Designing a minibinder against an FHA domain containing protein

The target is an FHA domain containing protein, with this sequence: MNTTTWDDISDTTQPMRYTLALSDGQRYALTTPTLIGRNPQRDSGEESFTRIVIRDPDRTVSKTHLLIAVDSAGPYVVDRHSTNGTVVTLPDHQQILCGPGQRVRFSPGTTILFGQFTLTVELHR

The starting minibinder has this sequence: QNYPGFNIRIRRSKEDPKIMIVEFIQTGDTVEVTMEKIRELKKLSSDERRKELRKVFREQGVTGVSDKRIGRFVRALLLNV

Predicted starting complex, target first:
């Protein structure tokens, strides 16, 4: 054997793809960092971020309520100093009340509560 | 003790499933709240819920949590009943 069988093995691990399913019926692929709120505003360096606008006449959702994104360690959410906070319920039912500005990790099947709305994070097929 | 924007974990105790554990992640401080207490909170008005939960926190040595955050803890605990 003059060559190894490893020559053409490549890392075929695909990035995990996630879908956000919002309680108001909206659905989005989570492909870029995404701001969610009544009128989400991008900070400096966030020019490419996606904005999801929530119609919320009761104003339970902050203008820029949360950021949701994926990095090399997986998906995460950051509460953006919202008035009513952000609650992450993991598939094992533990809850994380997000500290503002803190990354909170989660897995597919997680539900995130913000104001009177929820979103569920699903693994895209 | 001051608990500024800490992440808070709420989970069911492995040792006794009738107990919910509220953990301040950065310090590891915990407050135990029984499922019985949570069901009692469900029957109270919003103001009474906050007062009762704050009392539970104080009895376990946790006094530096704002009324706003106590309200968030109540809301999250009630998701379990």
């Amino acid at each position: 054997m003059n060559t190894t069988t490893w020559d053409d093995i490549s890392d075929t691990t695909q990035p995990m793809r996630y879908t956000l399913a919002l309680s108001d019926g909206q659905r989005y692929a989570l492909t870029t960092p995404t701001l969610i709120g009544r009128n989400p505003q991008r900070d400096s360096g966030e020019e490419s971020f996606t904005r999801i606008v929530i119609r919320d006449p009761d104003r339970t959702v902050s203008k820029t309520h949360l950021l949701i994104a994926v990095d090399s360690a997986g998906p995460y959410v950051v509460d953006r100093h919202s008035t009513n906070g952000t609650v992450v319920t993991l598939p094992d039912h533990q809850q994380i009340l997000c500290g503002p500005g803190q990354r909170v990790r989660f897995s597919p099947g997680t539900t995130i509560l913000f104001g009177q709305f929820t979103l569920t994070v699903e693994l895209h097929r | 003790q001051n608990y500024p924007g800490f992440n808070i974990r709420i989970r069911r105790s492995k040792e006794d499933p009738k107990i919910m554990i509220v953990e301040f992640i950065q310090t590891g401080d915990t407050v135990e709240v029984t499922m019985e207490k949570i069901r009692e909170l469900k029957k109270l008005s919003s103001d009474e819920r906050r007062k009762e939960l704050r009392k539970v926190f104080r009895e376990q040595g946790v006094t530096g949590v704002s009324d706003k955050r106590i309200g968030r803890f109540v809301r999250a605990l009630l998701l379990n009943v």

All structures and binding outcomes described here are computed predictions, not laboratory measurements.

What is the expected binding outcome of N80M, in helix 3 of the binder? Probably weaker binding than the starting design, which remains the incumbent, meaning the best design so far. N80 hydrogen-bonds to the target's Q95. Methionine rests against the same glutamine but has no amide to offer it, and packing alone appears to be a poor substitute.

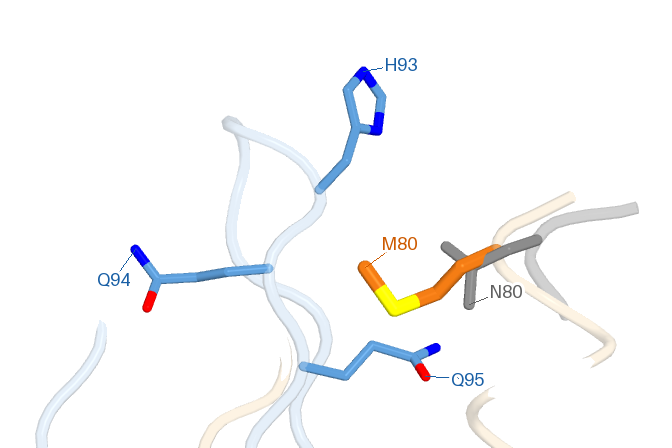
The N80M edit near target H93, Q94 and Q95, with the old side chain in gray, the new one in orange and target residues in blue. Only one of the repeated predictions is pictured each time, with dashes for its possible hydrogen bonds; the text goes by what most predictions agree on, which may be fewer bonds.

True or false: the neighboring edit L79F would favor binding? False; it is predicted to disfavor binding. L79 only grazes the target's Q95 and L113, whereas phenylalanine packs against L113. That looks like a reasonable hydrophobic pairing, so the contacts do not explain the decline.

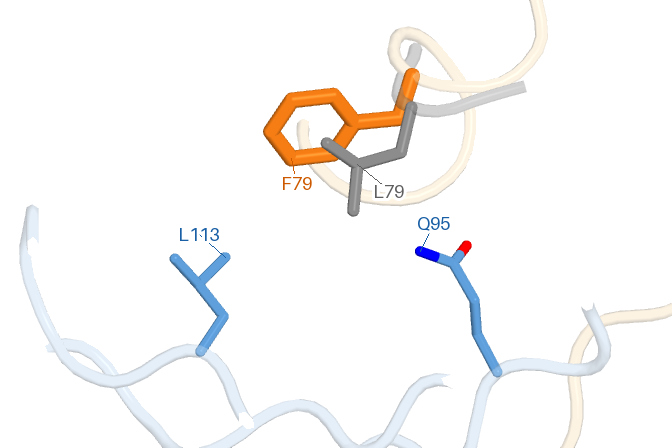
The L79F edit, with target Q95 and L113.

Does I10H, in the binder's first strand, improve or worsen binding? It greatly worsens predicted binding. I10 pairs its backbone with target Q95 and lays its side chain on target L97. With histidine, the binder cannot be placed on the target reliably. A polar ring may suit the leucine poorly and unsettle the strand pairing.

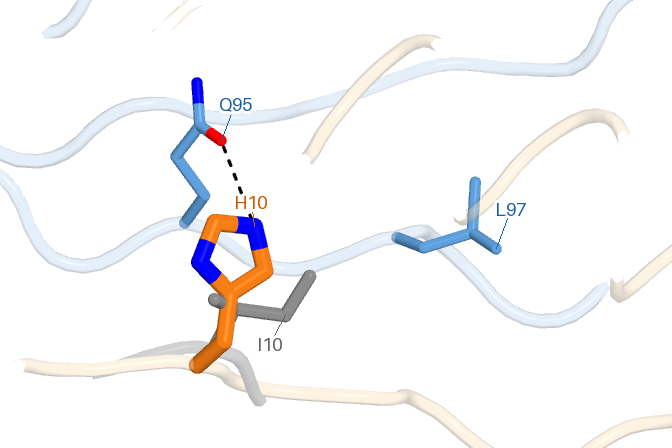
The I10H edit, with target Q95 and L97.

What is the expected outcome of N80V, in helix 3? Probably much weaker binding. Valine gives up the hydrogen bond to target Q95 and hardly reaches that residue. The binder's I10 and A76 also stop packing against target L97, which suggests that a short, branched side chain here disturbs more than its immediate surroundings.

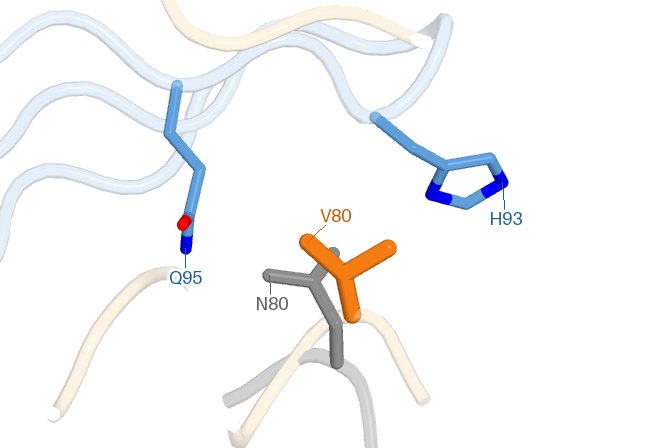
The N80V edit, with target H93 and Q95.

True or false: the loop edits G5Q, N7L and Q26L would together favor binding? False; predicted binding falls sharply. In the incumbent, N7 hydrogen-bonds to the backbone of target G99 and leans on target Q102, while Q26 hydrogen-bonds to Q102. Leucine side chains can make neither bond: L7 just brushes Q102, and L26 has no lasting contact. Position 5 touches the target only lightly before and after, and binder A76 gains packing against target V87. The lost polar contacts are a likely cause, though no single edit can be blamed.

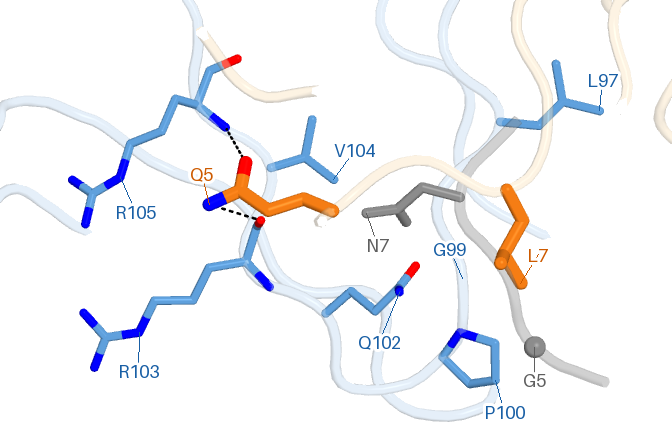
The N7L and G5Q edits, with target residues including L97, G99, P100 and Q102.

Does F6T, in the loop before the first strand, improve or worsen binding? Neither; it looks neutral in the prediction, and the incumbent stays. Both residues merely skim target L97 and G99, so the aromatic ring seems to contribute little. Elsewhere, binder R72 gains packing against L97 while I10 and A76 lose it.

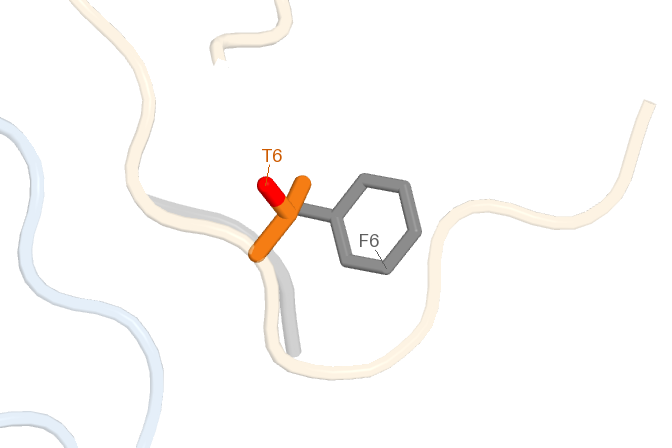
The F6T edit, with no target residue near enough to be drawn.

What should we expect from I8W and I10S in the first strand, combined with A76Q in helix 3? Probably a large loss of binding. In the incumbent, all three positions press against target L97, and their backbones hydrogen-bond to L97 or target Q95. The candidate has no dependable bound arrangement, so its contacts cannot be read. Adding bulk and polarity around L97 plausibly spoils a hydrophobic cluster, but the edits cannot be judged separately.

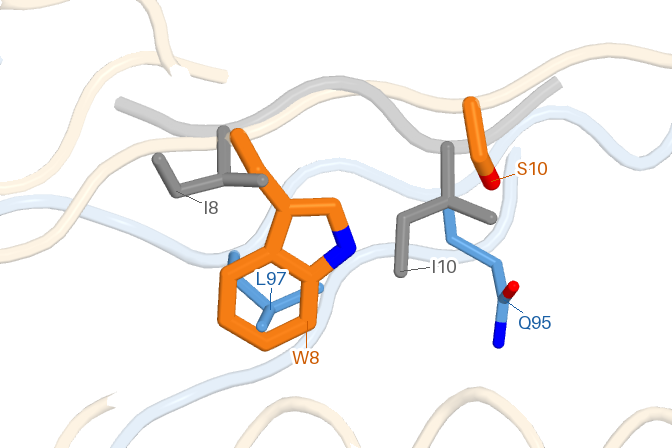
The I8W and I10S edits, laid onto the incumbent's pose, with target Q95 and L97.

True or false: R9L in the first strand, with L79M and N80M in helix 3, would favor binding? False; the combination is predicted to weaken it. R9 hydrogen-bonds to target Q94 and lies against both Q94 and target I96, whereas leucine keeps only the Q94 packing. M79 settles against target L113, binder R11 gains contact with Q94, and M80 again trades the hydrogen bond to target Q95 for packing. N80M is unfavorable alone, so this result says little about the other two edits.

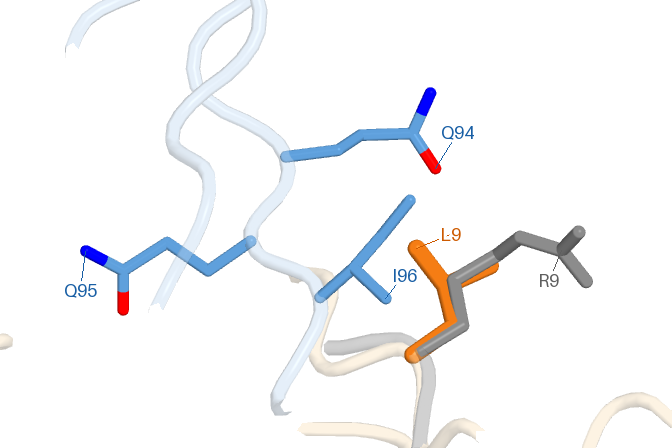
The R9L edit, with target Q94, Q95 and I96.

Does A76V, in helix 3, improve or worsen binding? It improves predicted binding, and this candidate becomes the incumbent. Alanine touches target L97 and makes a backbone hydrogen bond to target Q95. Valine instead packs against Q95 and target V87. Binder R72 gains packing against L97 as I10 loses it. The slightly larger hydrophobic side chain probably fills the space beside these target strands better.

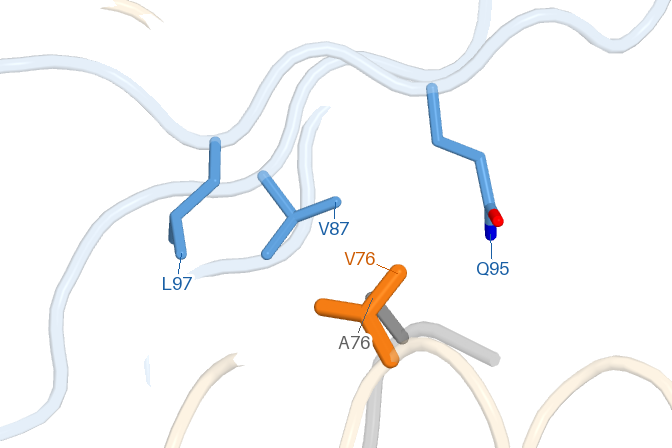
The A76V edit, with target V87, Q95 and L97.

What is the expected outcome of V76K, at the same position? Probably far weaker binding, so valine stays. Lysine lies against target V87 and L97 but gives up the packing with target Q95. Binder I10 regains L97, while R72 loses it and R75 loses its hydrogen bond to the backbone of target N84. A long, charged side chain is likely costly to house on this largely hydrophobic patch.

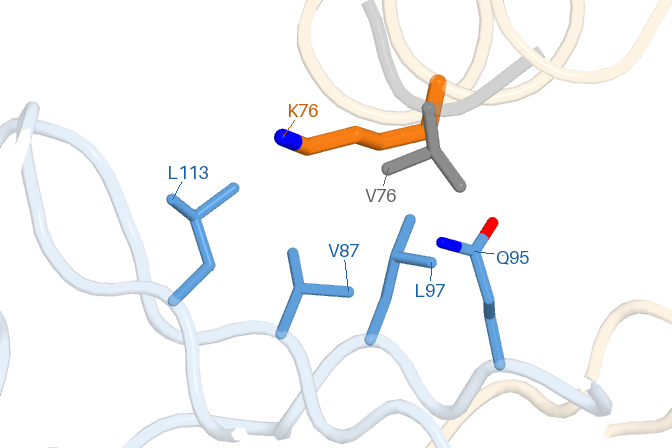
The V76K edit, with target V87, Q95, L97 and L113.

True or false: relative to the incumbent, R11L in the first strand would favor binding? False; predicted binding is about the same, and the edit is not kept. Arginine rests against target Q94, while leucine makes no consistent contact with the target. That contact therefore seems dispensable.

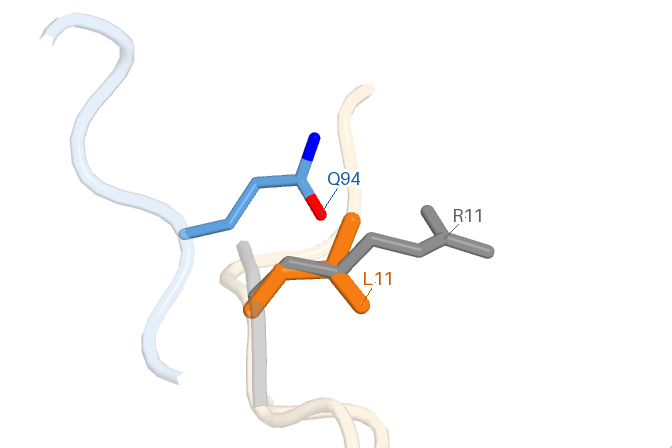
The R11L edit, with target Q94.

Does N80L, in helix 3, improve or worsen binding? It worsens predicted binding by a wide margin. Leucine is close to asparagine in size, but it loses the hydrogen bond to target Q95 and scarcely meets that residue. Binder V76 also loses its packing with Q95, and R9 with target I96, although I8 gains packing against target L97. Methionine, valine and leucine all do worse here, which points to the value of the polar amide.

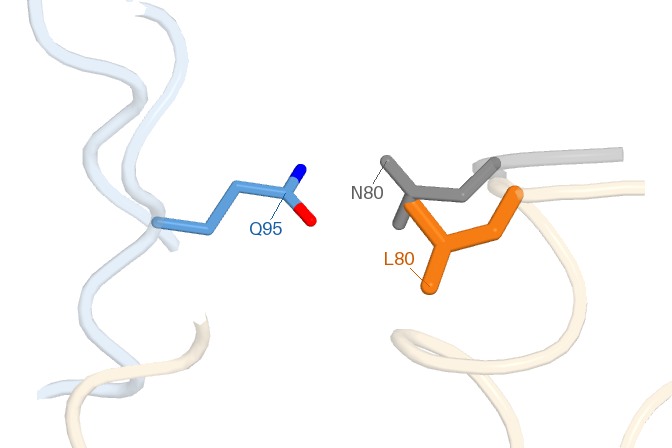
The N80L edit, with target Q95.

What is the expected outcome of R72Q, in helix 3? Probably improved binding, and the edit joins A76V in the incumbent. Glutamine keeps arginine's hydrogen bonds to the backbone of target S82 and T83 and its contact with target L97, and adds packing against target N84 and G85. Binder K68 now hydrogen-bonds to the backbone of target H81 and S82 and rests on T83. In exchange, binder R75 loses its bond to the N84 backbone, and R9 its contact with target I96. The shorter, neutral side chain may let the helix sit more snugly against this loop.

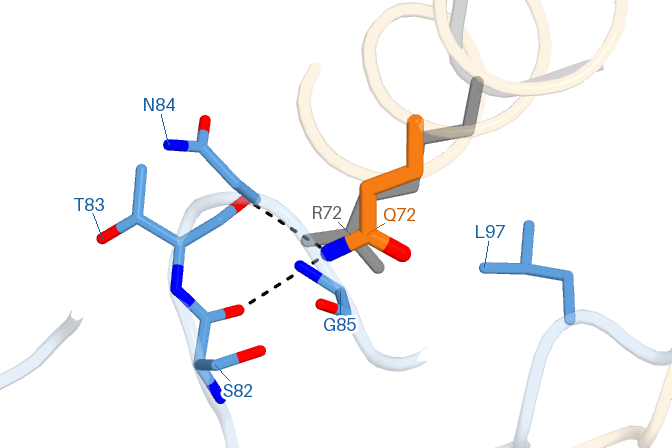
The R72Q edit, with target S82, T83, N84, G85 and L97.

True or false: R69I, R75Q and V76I, all in helix 3, would together favor binding? False; they are predicted to disfavor it. R69 lies against target L97 and hydrogen-bonds to the backbone of target C98, while I69 only grazes L97. In the incumbent, R75 still packs against target N84 and makes a hydrogen bond to it, but Q75 has no stable contact. I76 keeps target V87 and L97 but loses Q95. Binder K68 also loses its bond to target H81, and L79 its packing with target L113. Losing the arginines' reach may matter, though no edit is tested alone.

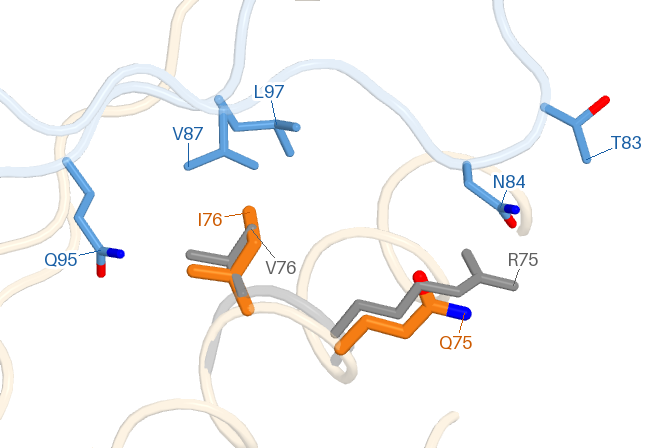
The V76I and R75Q edits, with target T83, N84, V87, Q95 and L97.

Does K68N, in helix 3, improve or worsen binding? Neither; the prediction is essentially unchanged, and lysine stays. The shorter asparagine loses the hydrogen bonds to the backbone of target H81 and S82, and only brushes S82 and T83. Those bonds apparently add little, perhaps because a flexible lysine is about as well satisfied by water.

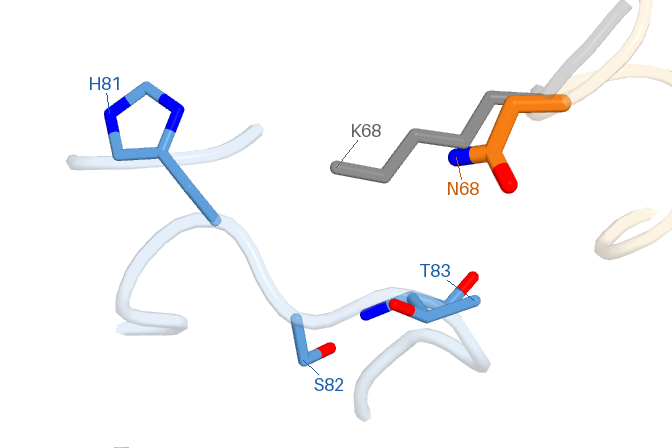
The K68N edit, with target H81, S82 and T83.

What should we expect from R9M, in the first strand? Probably unchanged binding, so the incumbent keeps arginine. Methionine gives up the hydrogen bond to target Q94 but packs along Q94 and target I96. The added nonpolar contact may offset the lost bond, a trade that does not pay at binder position 80.

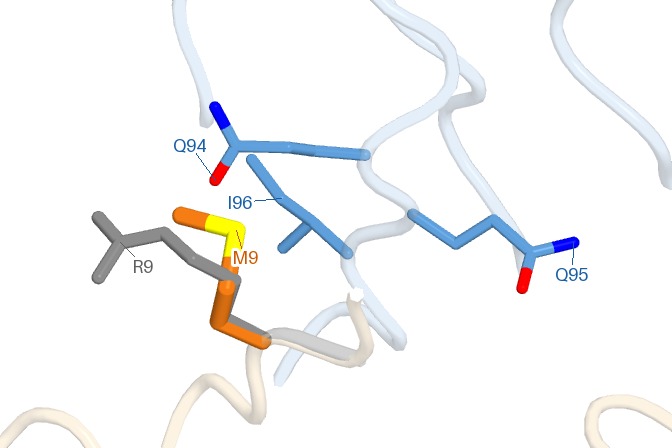
The R9M edit, with target Q94, Q95 and I96.

True or false: P4D in the opening loop, E36D in helix 1 and D47K in helix 2 would together favor binding? True; predicted binding improves, and all three edits enter the incumbent. Position 4 only skims target P100 as either residue, and positions 36 and 47 make no sustained contact before or after. Binder R9 regains packing with target I96, while V76 loses it with target V87. These contacts do not explain the gain, and no one edit can take the credit.

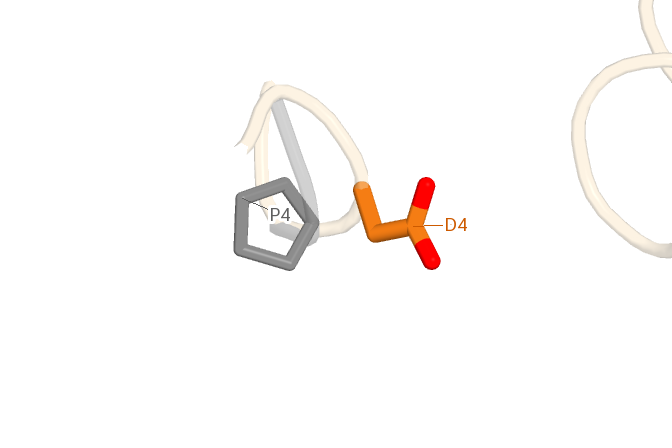
The P4D edit, with no target residue near enough to be drawn.

The best design overall carries P4D, E36D, D47K, R72Q and A76V. It is predicted to bind far better than the starting design, and its interface is modelled with confidence.

Its sequence is: QNYDGFNIRIRRSKEDPKIMIVEFIQTGDTVEVTMDKIRELKKLSSKERRKELRKVFREQGVTGVSDKRIGQFVRVLLLNV

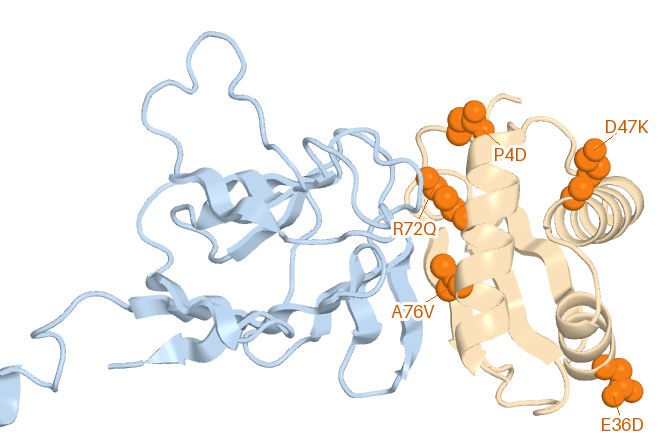
The whole final complex, with the target in pale blue, the binder in pale orange and the side chains that differ from the start as orange spheres.

Against this target, the predictions favor a binder that pairs a strand with target Q95 and L97 and surrounds L97 with nonpolar surface. Binder I8 and I10 supply the backbone pairing, while I8, R69, Q72, F73 and V76 pack around L97. Position 76 does best with a compact hydrophobic side chain, and valine is preferred to alanine or lysine.

Around that center, the predictions favor amides: glutamine at binder position 72 for the target loop from S82 to G85, and asparagine at 80 for target Q95. Binder N7, Q26, R69 and R75 also seem worth keeping, although the evidence comes only from combined edits. Positions 6, 9, 11 and 68 tolerate the single edits tried. The changes to avoid are histidine at 10, lysine at 76, phenylalanine at 79 and hydrophobic replacements for N80.